# A nanobody against the RQC P-site tRNA stabilizing factor

The starting design is a 126-residue nanobody modelled against the RQC P-site tRNA stabilizing factor from Bacillota. Its CDR3 lies along a target loop and reaches onto neighbouring strands, CDR2 rests mainly against those strands, and CDR1 meets a helix.

Target sequence: MRLDKYLKTARILKRREAAKELALQSRIWINDRIAKPSSEVHIGDQIRIRFGYRLLEIQVMDIQKQVSKQNAQTLFEVIKEEKIDEED

Starting nanobody: QVQLQESGGGLVQAGGSLRLSCAASGNTSSINLTGWYRQAPGKERELVASIYRNGNANYADSVKGRFTISRDNAKNTVYLQMNSLKPEDTAVYYCAADESLINILGGPNGEGYDYWGQGTQVTVSS

The structures are models, and every effect on binding comes from calculation rather than measurement. Numbering is sequential along each chain, with no antibody scheme. Each variant adds swaps to the baseline, the best nanobody so far, and is compared with it.

## CDR3 and the nonpolar patch

The first variant is N58I/I102S. Asn58 touches target Arg54 and hydrogen-bonds to target Glu81. Ile102 lies against target Ile12, Leu13, Ile49, Phe51 and Leu56, with a backbone hydrogen bond to Ile12. Predicted binding is weaker, and the variant cannot be placed reliably. Losing either the polar bond or the nonpolar packing could be responsible.

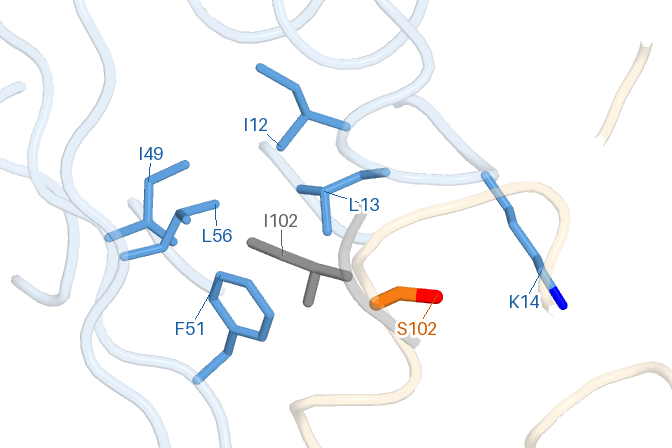
I102S is shown with the old side chain gray, the new one orange, and target residues, including Ile12, Ile49 and Phe51, blue. In every panel, a dashed line is a polar contact in that particular model; the discussion ignores those that don't recur across predictions.

I102T alone changes the side chain facing that nonpolar cluster. It is predicted to destabilize the complex, and the pose becomes uncertain. Threonine branches like isoleucine but is shorter and carries a hydroxyl, which probably suits these oily surroundings poorly.

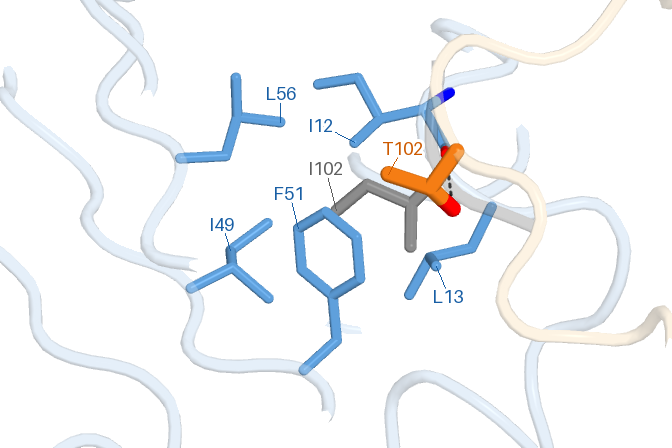
I102T sits beside target Ile12, Leu13, Ile49, Phe51 and Leu56.

Y52F/N58K/L101V alters both hydrogen-bond partners of target Glu81, Tyr52 and Asn58. Tyr52 also rests on target Leu56 and Val78, while Leu101 covers target Ile12, Leu56, Phe76 and Val78. Predicted binding weakens, with no dependable structure to inspect. Removing a hydroxyl, replacing an amide and shortening a packing side chain could each contribute.

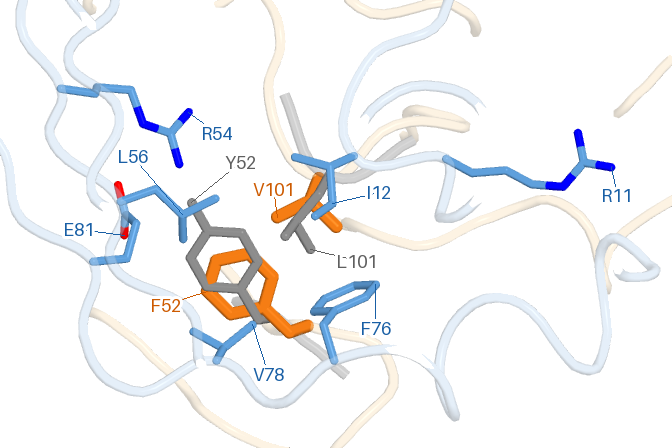
L101V and Y52F appear with target Ile12, Phe76, Val78 and Glu81.

R53F/S100V/L101F replaces the same leucine, together with Arg53, which hydrogen-bonds to target Gln73, and Ser100, which touches target Leu13 and Lys14. Predicted binding is weaker and the placement unclear. No single swap can be blamed, but adding nonpolar bulk is apparently not enough.

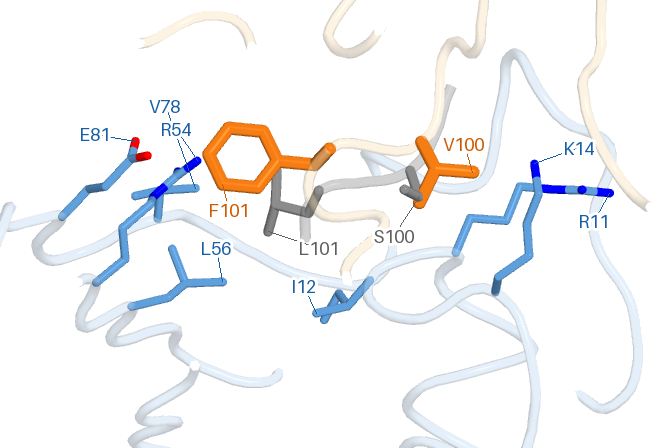
L101F and S100V are drawn near target Ile12, Lys14, Leu56 and Val78.

## The target's strands and loop

N56V replaces a CDR2 asparagine that hydrogen-bonds to the backbone of target Ile79. Predicted binding is much stronger, and this variant becomes the baseline. Val56 settles against target Val78 and Lys80. A polar group must give up water to form an interface hydrogen bond, so compact nonpolar packing may be worth more here.

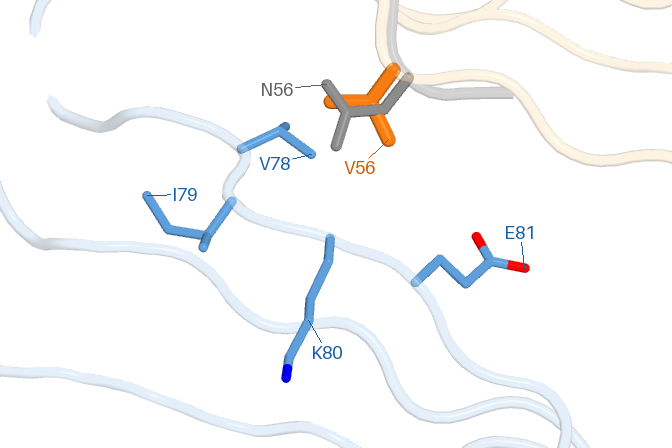
N56V lies alongside target Val78, Ile79, Lys80 and Glu81.

S100A/G112R changes two neighbours of target Lys14: Ser100 leans on it, and Gly112 offers it a backbone hydrogen bond. Predicted binding is about the same, so the baseline stays. Ala100 keeps its contact, Arg112 only grazes the lysine, and nanobody Glu111 gains a salt bridge to target Arg54. The gain and loss may cancel.

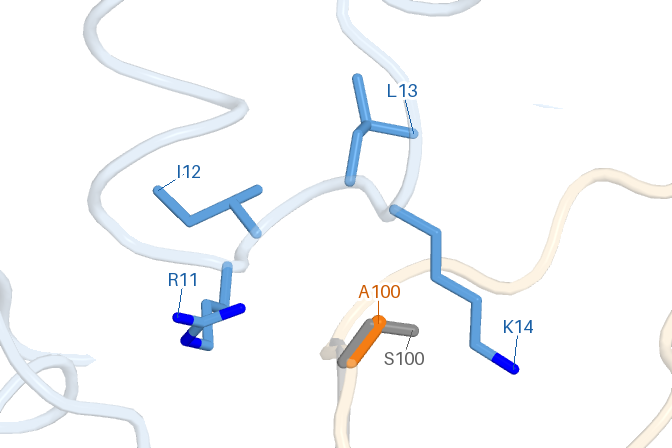
S100A faces the target loop from Arg11 to Lys14.

In S50P/Y52H, the original serine just reaches target Arg54, while the tyrosine contacts target Leu56, Val78 and Glu81. The pair is predicted to destabilize the complex greatly. His52 keeps the Glu81 hydrogen bond but loses target Leu56, and Pro50 makes only glancing contacts. The smaller ring may pack less well, and proline may distort the backbone.

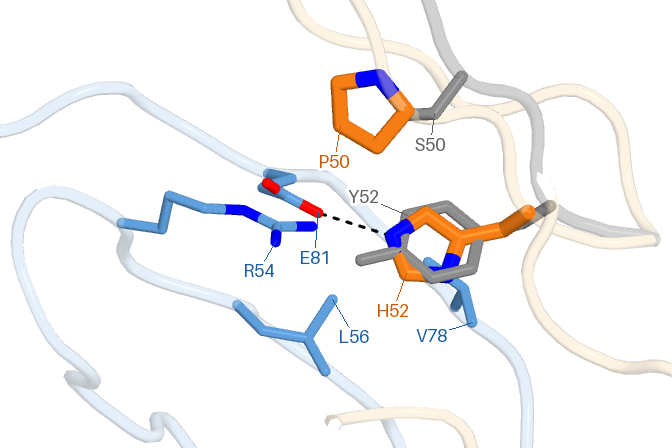
Y52H and S50P are shown with target Arg54, Leu56, Val78 and Glu81.

S100A on its own removes the hydroxyl from the serine beside target Lys14. Predicted binding is essentially unchanged, and the swap is not kept. Alanine touches target Leu13 and Lys14, suggesting that the serine hydroxyl contributes little.

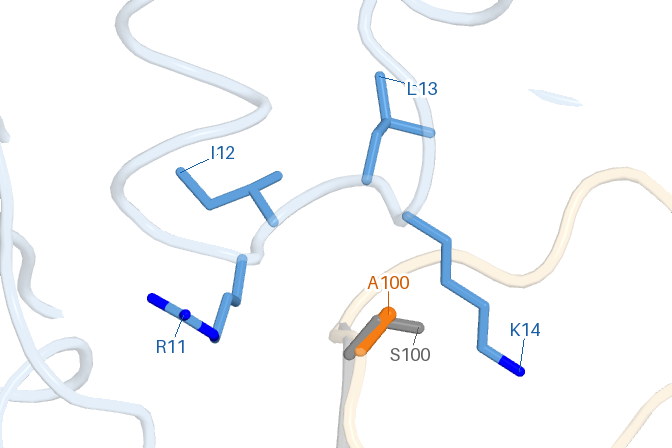
S100A appears next to target Arg11, Ile12, Leu13 and Lys14.

S29V/I102Y/I104L changes Ser29 on target Gln70, Ile102 in the nonpolar cluster, and Ile104 on target Leu13 and Leu22. Predicted binding is far weaker. Val29 retains its contact and Leu104 shifts to target Ala18, while Tyr102 keeps only target Phe51 and loses its backbone bond. Tyrosine may be too large, although its effect is not isolated.

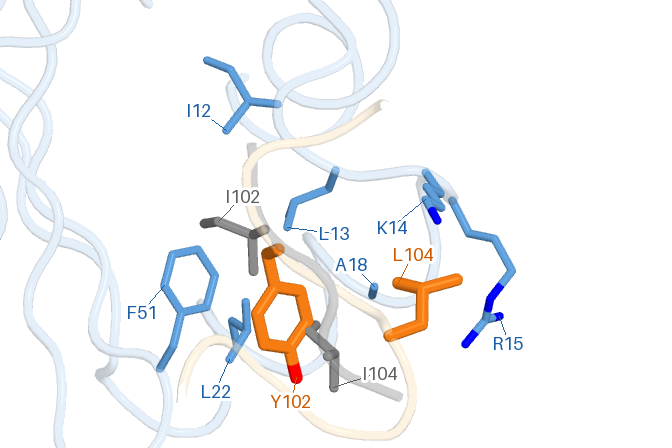
I102Y and I104L are drawn with target Ile12, Ala18, Leu22 and Phe51.

## The rim and centre of the interface

A57T/N103P/E111V changes three residues that have no persistent contact with the target. It is predicted to stabilize the complex, and all three swaps join the baseline. The new residues also lack lasting contacts, so the interface offers no explanation. Proline might stiffen CDR3 in a useful shape, but that is conjecture.

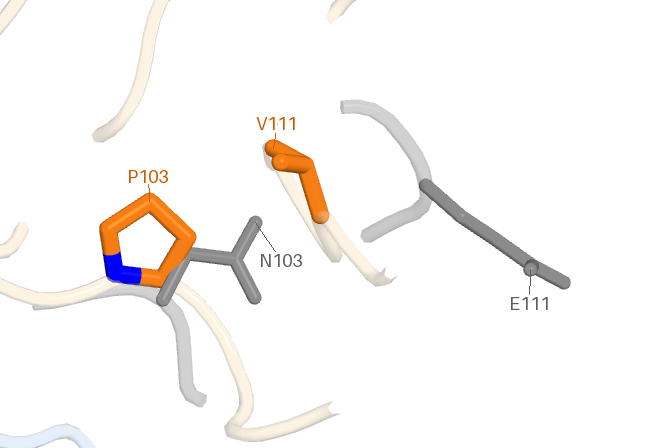
N103P and E111V are shown with no target residue near enough to draw.

S30G/E99Y/L101M replaces Leu101 on the nonpolar patch and two partners of target Lys69: Ser30, which touches it, and Glu99, which forms a salt bridge. Predicted binding becomes much weaker, and no trustworthy pose emerges. The lost charge pair and methionine's greater flexibility are both plausible costs.

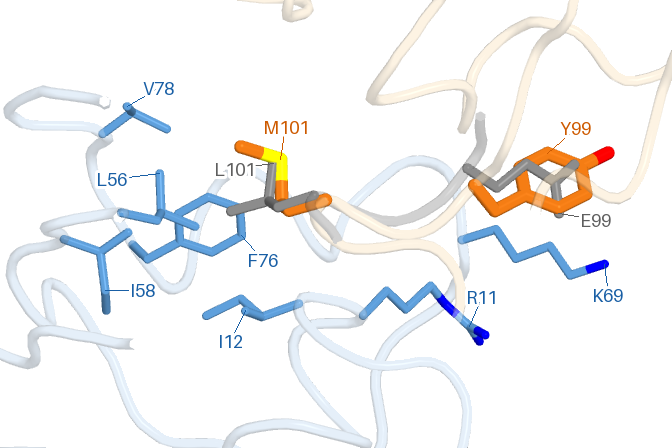
L101M and E99Y appear with target Ile12, Lys69, Phe76 and Val78.

R53S/N54Y/G112T involves three hydrogen-bonding residues. Arg53 bonds to target Gln73, Asn54 to target Glu77 and the Val78 backbone, and Gly112 to target Lys14. The swaps are predicted to destabilize the complex severely, leaving its geometry unresolved. Disrupted polar contacts are a likely cause.

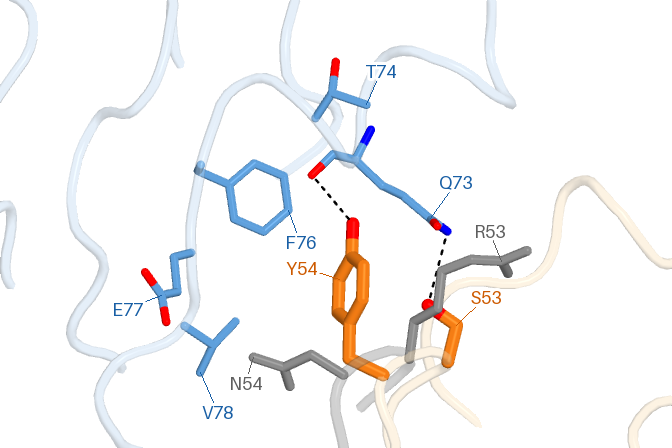
N54Y and R53S sit near target Gln73, Glu77 and Val78.

## The target's loop and helix

S100Q lengthens the side chain resting on target Leu13 and Lys14. Predicted binding is weaker. Gln100 spreads across the target loop from Arg11 to Lys14, and nanobody Leu101 gains a backbone bond to Arg11, but nanobody Asp98 loses its salt bridge to Lys14. That loss may outweigh the added contacts.

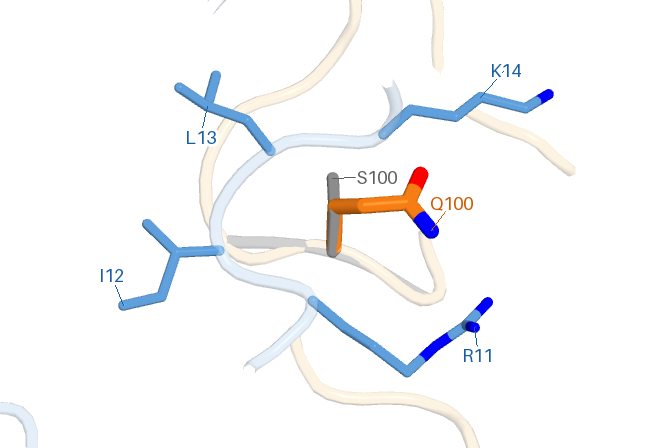
S100Q is shown against target Arg11, Ile12, Leu13 and Lys14.

N32Q/S100T changes the same serine along with Asn32, which only brushes target Gln73 and Phe76. Predicted binding is stronger, and both swaps are carried forward. Gln32 hydrogen-bonds to target Gln73, Thr100 adds contact with target Arg11, and nanobody Leu101 gains the backbone bond to Arg11, this time with the Asp98 salt bridge intact. Glutamine's reach, threonine's modest bulk, or both may explain the gain.

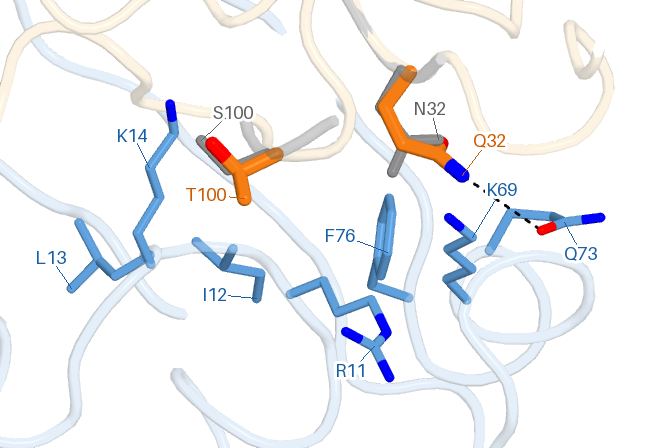
S100T and N32Q appear with target Arg11, Lys14, Gln73 and Phe76.

S29L/D114Y replaces a serine at the fringe of target Gln70 and an aspartate salt-bridged to target Lys14. The pair is predicted to destabilize the complex. Leu29 makes fuller contact with Gln70, but Tyr114 hardly reaches Lys14, and nanobody Gln32 loses its hydrogen bond. The added packing seems not to repay the polar losses.

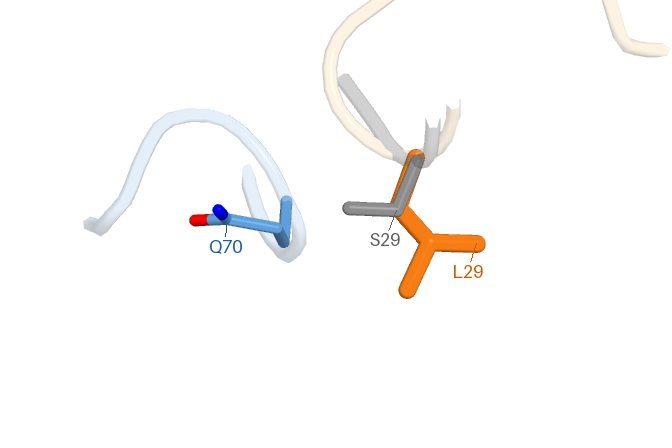
S29L lies next to target Gln70.

## Across the CDR2 and CDR3 face

S50G/L101A/L105F changes Ser50 at the edge of target Arg54, Leu101 on the nonpolar patch, and Leu105, which has no regular target partner. Predicted binding is weaker. Ala101 loses target Leu56 and Val78 and the backbone bond to target Ile12, while Gly50 and Phe105 make no lasting contact. Nanobody Gln32 also loses its hydrogen bond. Alanine probably leaves the patch underfilled.

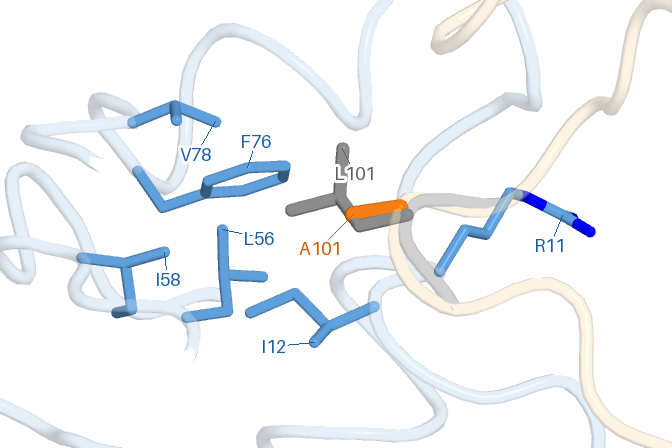
L101A is drawn among target Ile12, Leu56, Phe76 and Val78.

N54Y alone replaces the amide bonded to target Glu77 and the Val78 backbone. Predicted binding is far weaker. Tyr54 rests on Val78 but makes neither hydrogen bond, suggesting that this site depends on asparagine's short polar reach.

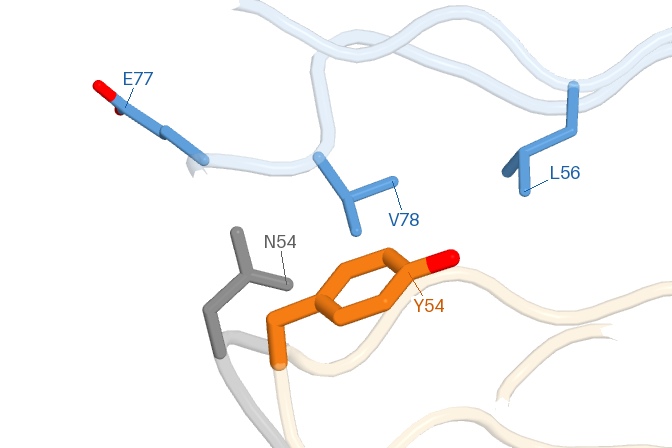
N54Y appears beside target Leu56, Glu77 and Val78.

L101E/D114F replaces the leucine on the nonpolar patch and the aspartate paired with target Lys14. The complex is predicted to be greatly destabilized, and its arrangement is uncertain. Burying a charge and removing a salt bridge would both be expected to cost binding energy.

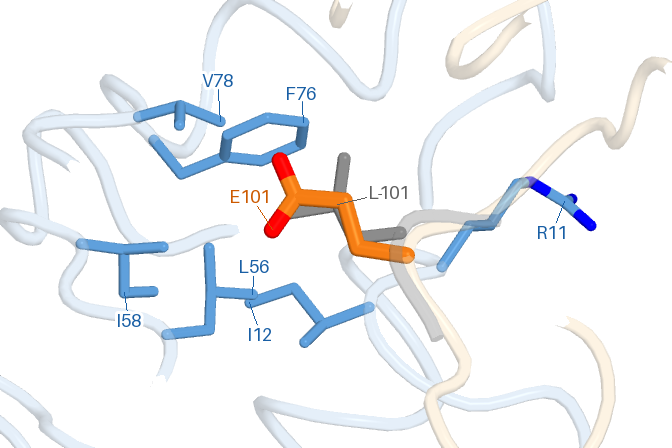
L101E, overlaid on the baseline's pose, is shown with target Ile12, Leu56, Phe76 and Val78.

S30M/T100G/D114S changes Ser30 on target Lys69, Thr100 on the target loop, and Asp114 at target Lys14. Predicted binding is much weaker. Met30 still touches Lys69, but nanobody Glu99 loses its salt bridge there. Gly100 merely skims the loop, nanobody Leu101 loses its bond to target Arg11, and Ser114 offers Lys14 only a hydrogen bond. Several losses probably add up.

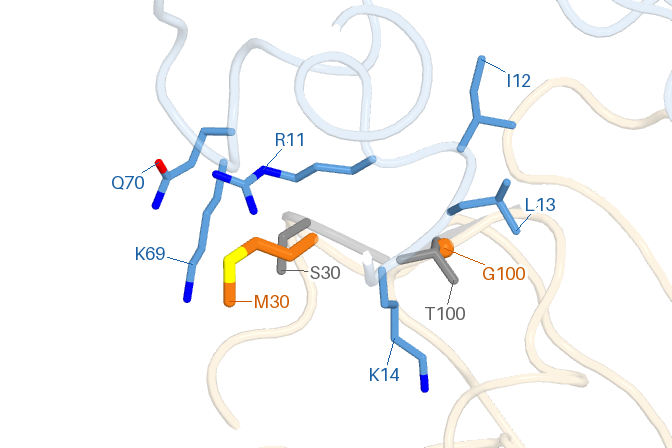
T100G and S30M are drawn with target Arg11, Lys14, Lys69 and Gln70.

## The whole interface

The best design combines N32Q/N56V/A57T/S100T/N103P/E111V. Its interface is modelled with confidence, and its predicted binding is much stronger than that of the starting design.

Final nanobody: QVQLQESGGGLVQAGGSLRLSCAASGNTSSIQLTGWYRQAPGKERELVASIYRNGVTNYADSVKGRFTISRDNAKNTVYLQMNSLKPEDTAVYYCAADETLIPILGGPNGVGYDYWGQGTQVTVSS

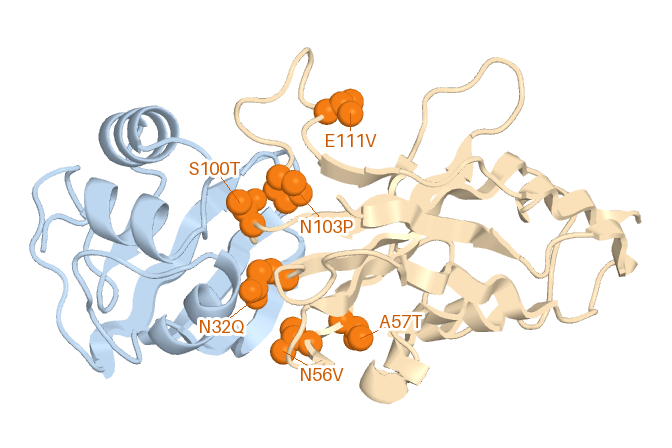
The final complex shows the target in pale blue and the nanobody in pale orange, with changed side chains as orange spheres.

The predictions favor medium-sized aliphatic side chains at nanobody positions 101 and 102, where leucine and isoleucine cover the nonpolar patch while their backbones bond to the target loop. Beside them, position 100 suits a small side chain such as threonine. In CDR2, they favor valine at 56, the only gain traced to a single swap, and a hydrogen-bonding asparagine at 54.

Combined swaps give less direct support for nanobody Tyr52 against target Glu81, Gln32 against target Gln73, and acidic side chains at 99 and 114 facing target Lys69 and Lys14. The nanobody's Asp98 salt bridge also appears worth keeping. The predictions argue against polar, undersized or aromatic residues at 101 and 102, and against adding bulk at the expense of those salt bridges.